# Designing a minibinder against ScpB

The target is ScpB, a subunit of the SMC-Scp complex from Bacillales. Its site is a largely helical surface of aromatic and aliphatic side chains, mixed with polar ones.

Target sequence, possibly a single domain: SSMSQAALETPAIIAYQQPITRTEIEDIRGVKSDRPVQTLLARSLIEETGRKDSVGRPILFGTSKDFLTYFGLTSLEELPPLPESDDSDDDSNEADLFFERFSDEIDKNLND

Starting 80-residue binder: MSREERRRRILEELTEEAARIARSGRMPTPEELRRLRRRVEALGDPDEALRQVMARLREFDMTKGELLAVPFLLSMAENA

The predicted pose of the binder on its target:
Amino acid sequence: SSMSQAALETPAIIAYQQPITRTEIEDIRGVKSDRPVQTLLARSLIEETGRKDSVGRPILFGTSKDFLTYFGLTSLEELPPLPESDDSDDDSNEADLFFERFSDEIDKNLND
Amino acid sequence: MSREERRRRILEELTEEAARIARSGRMPTPEELRRLRRRVEALGDPDEALRQVMARLREFDMTKGELLAVPFLLSMAENA
């Protein structure tokens, strides 16, 4: 198929991290992401939303209007929140802290 | 088998299937989404189920992107 190991990975990254560049997607995936990004663009599931104000002015991507319908989502807000931001300064446990805060945030939404 | 053991097995199966689908390189079928949804429903609270799945996934050798794909997948399953 046209969807290798990145079938849900790339759209999920974009949904959570938009606006995002191809290089930033590659950093999260650990592999080149040209093909999955091009596939999503060709299917009009993501779109160019601008250019990042940094060296080279790389293209920023975001989800299109058709994204929700294609993936069967009601809104992007139904995705679980990602409480940890890029400001985590503890370099030894950065990934572990990210997922602990993510899990805790979901658990603390039990106000009824 | 006790109810607690049954719930633990459902959680393990949900975690393994979600990881497998997230890694598979293809879109999940409607049948796979319905099965994921039913397992989440059997665990009771979908937010707690997701939290428990994510906690178990720390023991898996997954990339950050693969880990993000799991909550994305379970959100897709919610509407199946």

Initially, binder helix 4 sets Phe72 among target residues including Ala12, Phe67, Phe71 and Leu79, and Leu68 against target Ile13, Tyr16 and Leu82. All structures and outcomes here are computed, with interface scoring in place of experiments. Each trial mutates the working design, the best binder so far.

## Trial 1

What does L67Y do in helix 4?

Prediction: The score is essentially unchanged. Tyrosine gives up leucine's contact with target Phe99, but the pose shifts and binder Lys64 meets target Ile28, perhaps compensating.

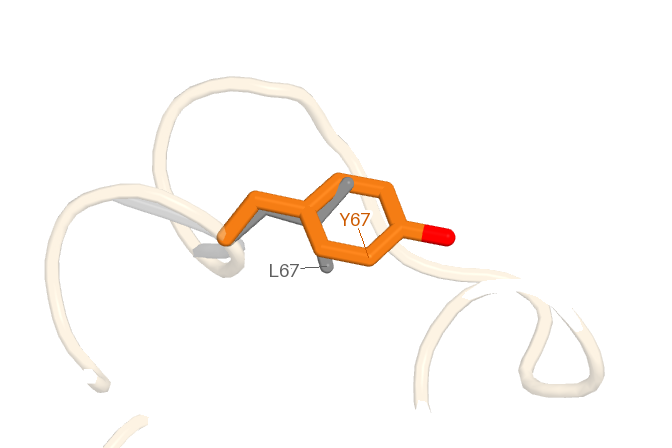
L67Y, old binder overlaid on the new pose, with the old side chain gray, the new orange, and no target residue (otherwise blue) close enough to draw. Throughout, dashed lines are the polar contacts of just the one model drawn; the text follows the consensus of the predictions, so the two can differ.

## Trial 2

How do E48P in helix 3 and S75G in helix 4 fare?

Prediction: They are far inferior by the score. Position 48 makes no steady contact either way, while 75 stops grazing target Leu79 and the pose shifts. Both proline and glycine can destabilize helices, so either could be responsible.

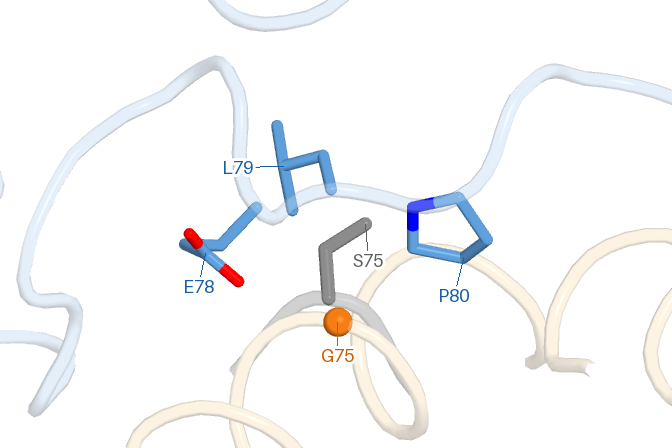
S75G near target Glu78, Leu79 and Pro80, old binder overlaid on the new pose.

## Trial 3

What follows from R23Q in helix 1 with F72Q?

Prediction: A large predicted loss follows, with no reliable pose. Binder Arg23 has no steady contact to lose, so the likelier cause is a polar amide replacing Phe72 in its hydrophobic pocket.

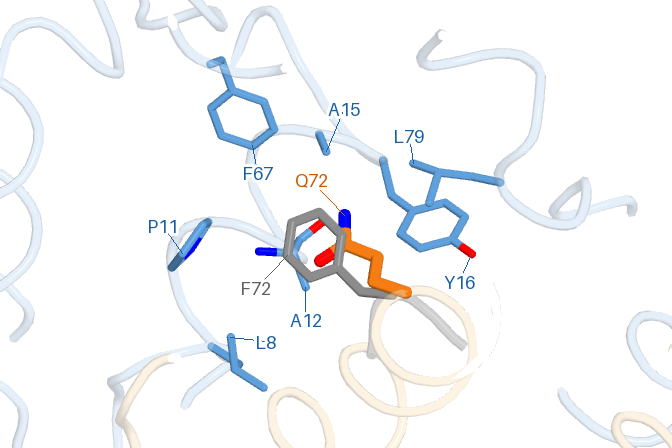
F72Q overlaid on the earlier pose, near target Ala12, Phe67 and Leu79.

## Trial 4

What about S75D alone?

Prediction: The variant is far inferior by the score. Serine only brushes the target, whereas aspartate presses against its Leu73 and Leu79. A negative charge beside these leucines and target Glu78 is probably costly.

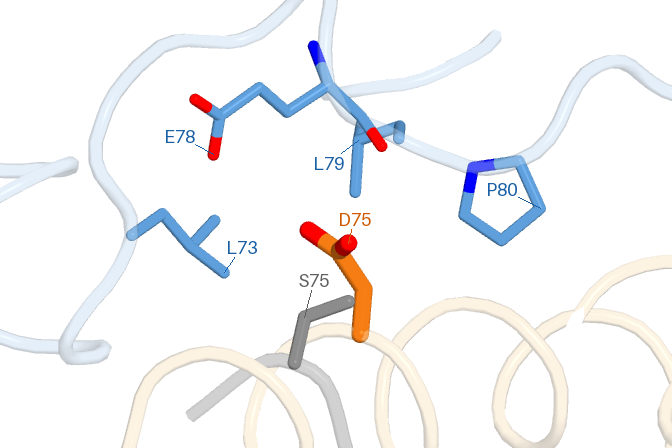
S75D with target Leu73, Glu78, Leu79 and Pro80.

## Trial 5

How does the loop mutation P28M combine with K64F in helix 4?

Prediction: The predicted loss is large. Beforehand, binder Pro28 rests on target Leu8 and Lys64 grazes target Ile28. The variant cannot be placed reliably, leaving the cause unresolved.

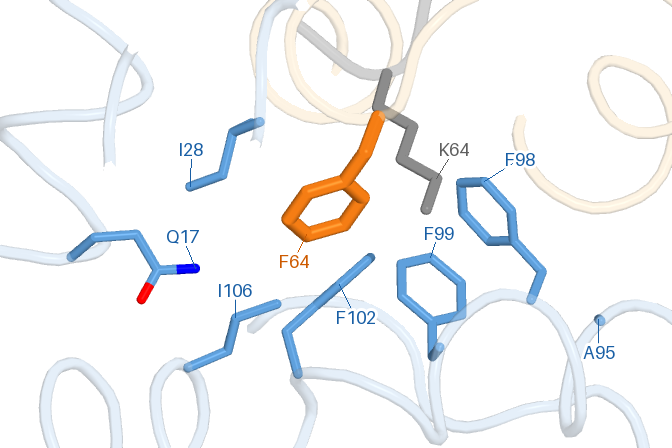
K64F with target residues including Gln17, Ile28 and Phe99.

## Trial 6

What happens with M54A in helix 3 and L67W?

Prediction: The pair is inferior by the score. Alanine loses methionine's packing against target Phe99 and Phe102, and tryptophan meets target Phe98 instead of Phe99. Thinner coverage of this aromatic patch may explain it.

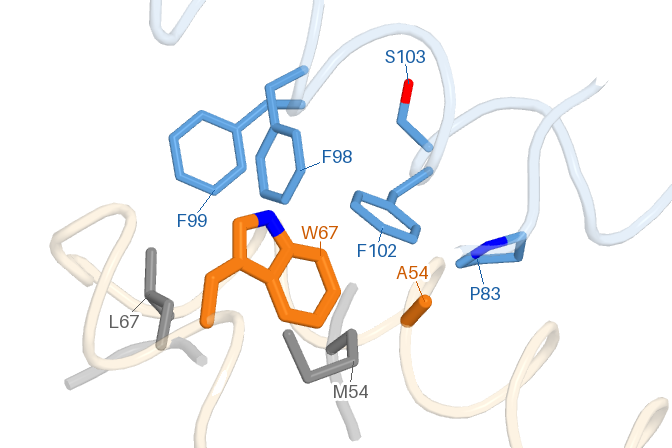
L67W and M54A near target Phe98, Phe99 and Phe102.

## Trial 7

Where do L67A and P71R, both in helix 4, leave the design?

Prediction: It stays about level. Arg71 keeps proline's contacts with target Tyr16 and Pro80 and hydrogen-bonds to the target's Pro81 backbone. In the shifted pose, this may offset losses such as position 67's contact with target Phe99.

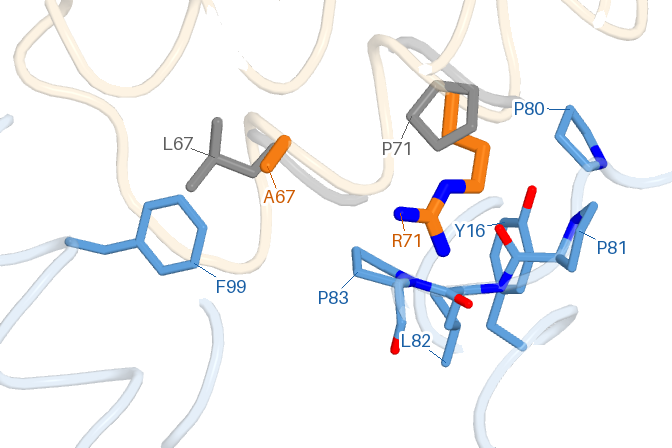
P71R and L67A near target Tyr16, Pro81 and Phe99, old binder overlaid on the new pose.

## Trial 8

What is the effect of G65R in helix 4?

Prediction: It brings a large predicted loss, and no dependable pose emerges. Glycine lies just within reach of target Glu9, Ile13 and Ile28, which probably leaves too little room for arginine.

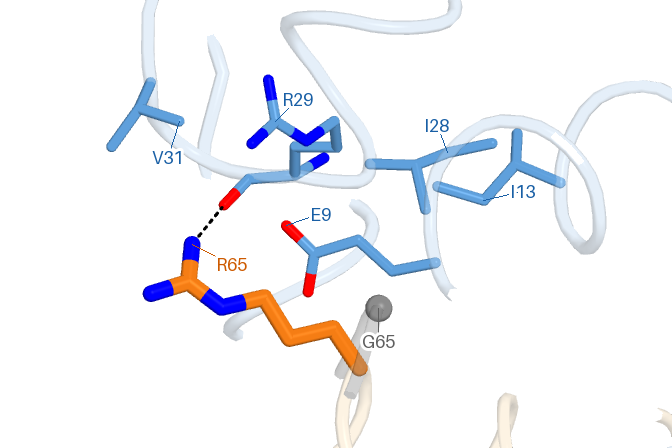
G65R near target Glu9, Ile13 and Ile28.

## Trial 9

How do R58H in helix 3 and F72L perform?

Prediction: Together they are far inferior by the score. His58 keeps target Phe99 and adds a hydrogen bond to Asp96. Binder Leu72, however, no longer reaches target Pro11, Ala15, Phe67 or Leu79, suggesting an underfilled pocket.

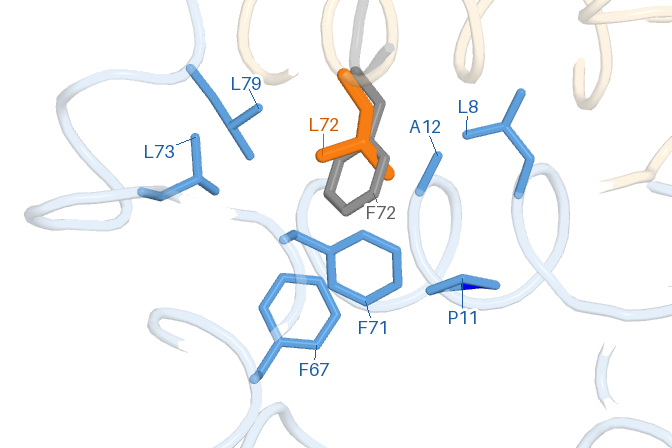
F72L near target Pro11, Phe67, Phe71 and Leu79.

## Trial 10

What does L68E do?

Prediction: It produces a predicted loss. Glutamate hydrogen-bonds to target Gln17 but gives up leucine's packing against Ile13 and Tyr16. The polar contact apparently cannot replace the hydrophobic ones.

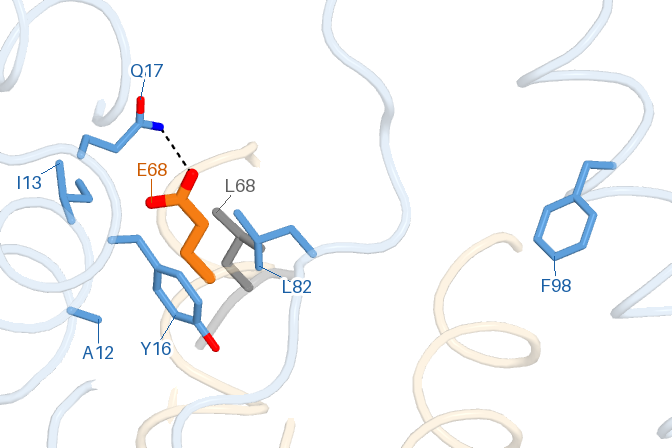
L68E near target Ile13, Tyr16 and Gln17.

## Trial 11

How does L67N compare with the working design?

Prediction: It is far inferior by the score, with no trustworthy pose. Losing target Phe99 cannot alone explain this, since L67Y does so harmlessly. Asparagine's polarity and poor helix propensity may matter.

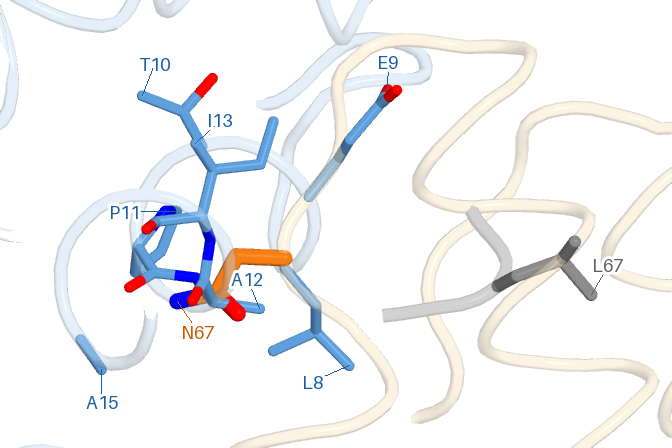
L67N overlaid on the earlier pose, with target residues including Leu8, Glu9 and Ile13.

## Trial 12

What comes of S75N?

Prediction: A large predicted loss results. Asparagine presses on target Glu78 and Leu79, which serine only skims, and binder Phe72 loses target Leu73. Since neutral asparagine suffers like aspartate, crowding may matter beyond charge.

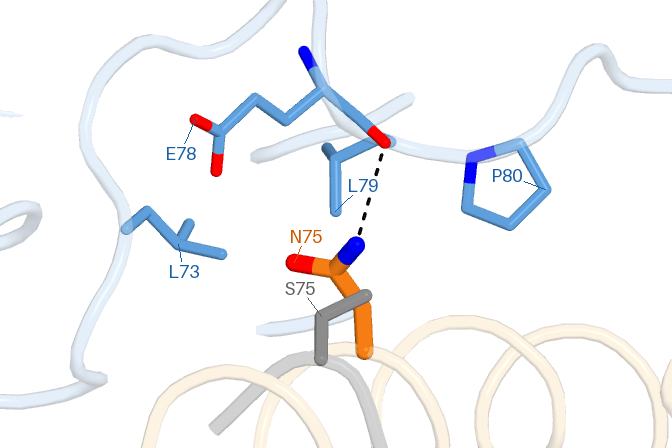
S75N with target Leu73, Glu78, Leu79 and Pro80.

## Trial 13

What if A55D in helix 3 accompanies A69L in helix 4?

Prediction: The combination is far inferior by the score. Position 55 loses its faint contact with target Ser103. Leu69 keeps target Leu8 and adds Glu9, but binder Pro28 and Thr63 lose those respective partners, possibly through crowding. Neither mutation is isolated.

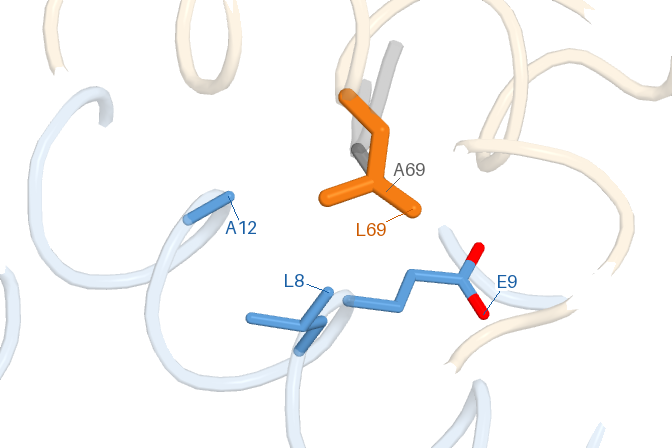
A69L with target Leu8, Glu9 and Ala12.

## Trial 14

What does L68M do?

Prediction: It yields a predicted gain and enters the working design. Methionine keeps target Ile13, Tyr16 and Leu82 and also reaches Gln17, while the shifted pose brings binder Lys64 onto target Ile28. A longer, flexible hydrophobic chain seems to suit this surface.

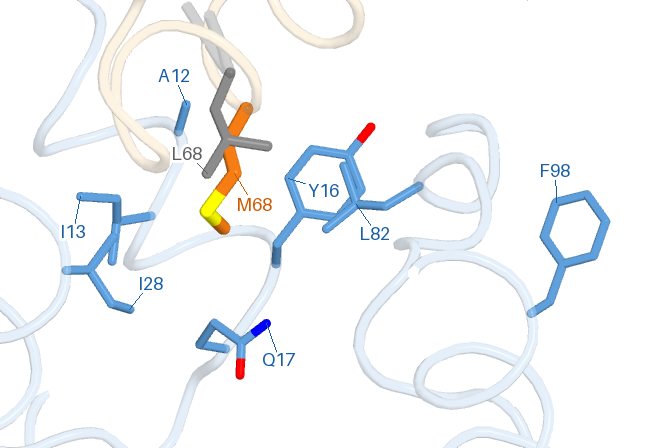
L68M near target Ile13, Tyr16, Gln17 and Leu82.

## Trial 15

How do Q52L in helix 3 and M68Y fare?

Prediction: The pair is superior by the score, and both join the working design. Leu52 meets target Ile106 and Asn109, where glutamine has no steady contact. As the pose shifts, Tyr68 keeps methionine's partners, adds target Ala12 and Ile28, and hydrogen-bonds to Gln17. Tyrosine offers both a packing ring and a polar tip, though either mutation could supply the gain.

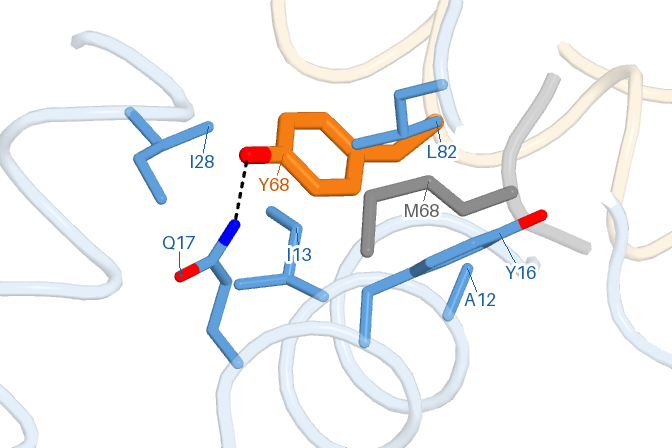
M68Y near target Ala12, Tyr16, Gln17 and Ile28.

## Trial 16

What happens with A22L in helix 1?

Prediction: It is inferior by the score. Unlike alanine, leucine reaches target Leu8, but binder Ala69 loses that same residue. The new contact may merely displace a useful one.

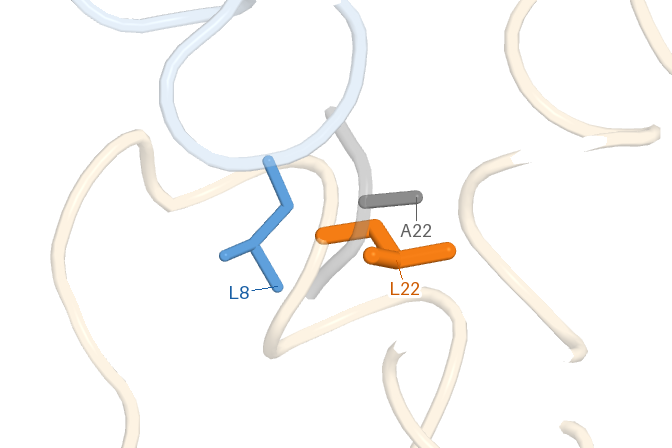
A22L with target Leu8.

## Trial 17

What do Y68L and N79R do in helix 4?

Prediction: They cause a large predicted loss. Leucine gives up tyrosine's contacts with target Ala12, Gln17 and Ile28. Arginine keeps asparagine's hydrogen bond to target Thr74 but loses those to Glu78 and the Gly72 backbone. Both changes plausibly contribute.

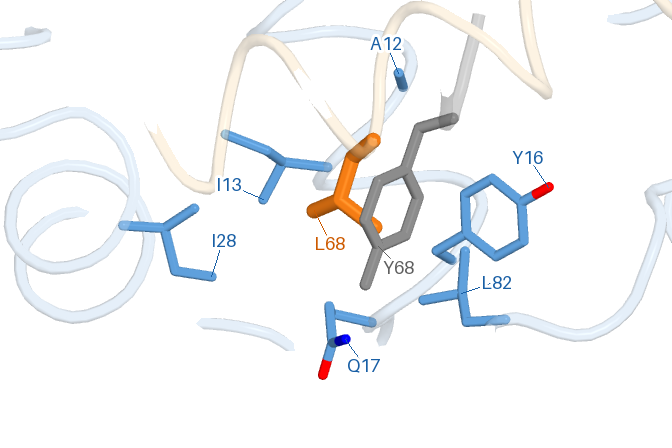
Y68L near target Ala12, Tyr16, Gln17 and Ile28.

## The final design and what ScpB wants

The best design comes from trial 15 and differs from the start by Q52L and L68Y.

Final sequence: MSREERRRRILEELTEEAARIARSGRMPTPEELRRLRRRVEALGDPDEALRLVMARLREFDMTKGELYAVPFLLSMAENA

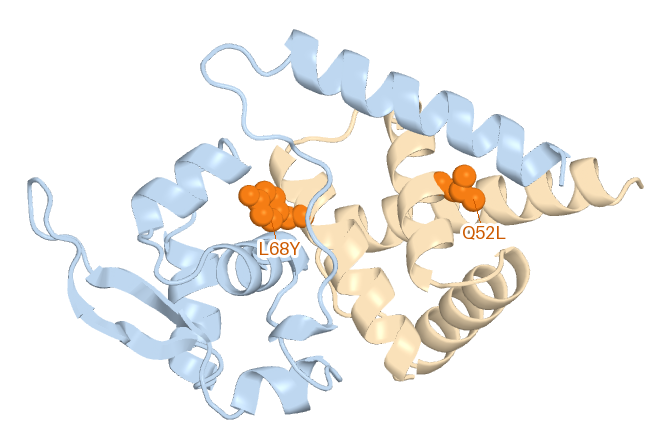
The final complex, target pale blue and binder pale orange, with side chains changed from the start as orange spheres.

The predictions favor an interface built around aromatic residues on binder helix 4. Phe72 fills the hydrophobic pocket around target Phe67, Phe71 and Leu79, while Tyr68 covers target Ile13 and Tyr16 and bonds to Gln17. Methionine also outscores leucine at 68, suggesting that reach helps when packing is preserved. Binder Asn79 supplies hydrogen bonds, and helix 3 extends the interface, with hydrophobic Leu52 and Ala55 against target Ile106, Met54 against Pro83, and Arg51 in a salt bridge with Glu105.

The predictions also favor keeping the binder's small Gly65, Ala69 and Ser75, although the evidence for Ala69 comes from a paired mutation. Position 67 tolerates some variety. They disfavor asparagine at 67, glutamate at 68, aspartate or asparagine at 75, leucine at 22 and, judging from paired mutations, smaller or polar residues at 72.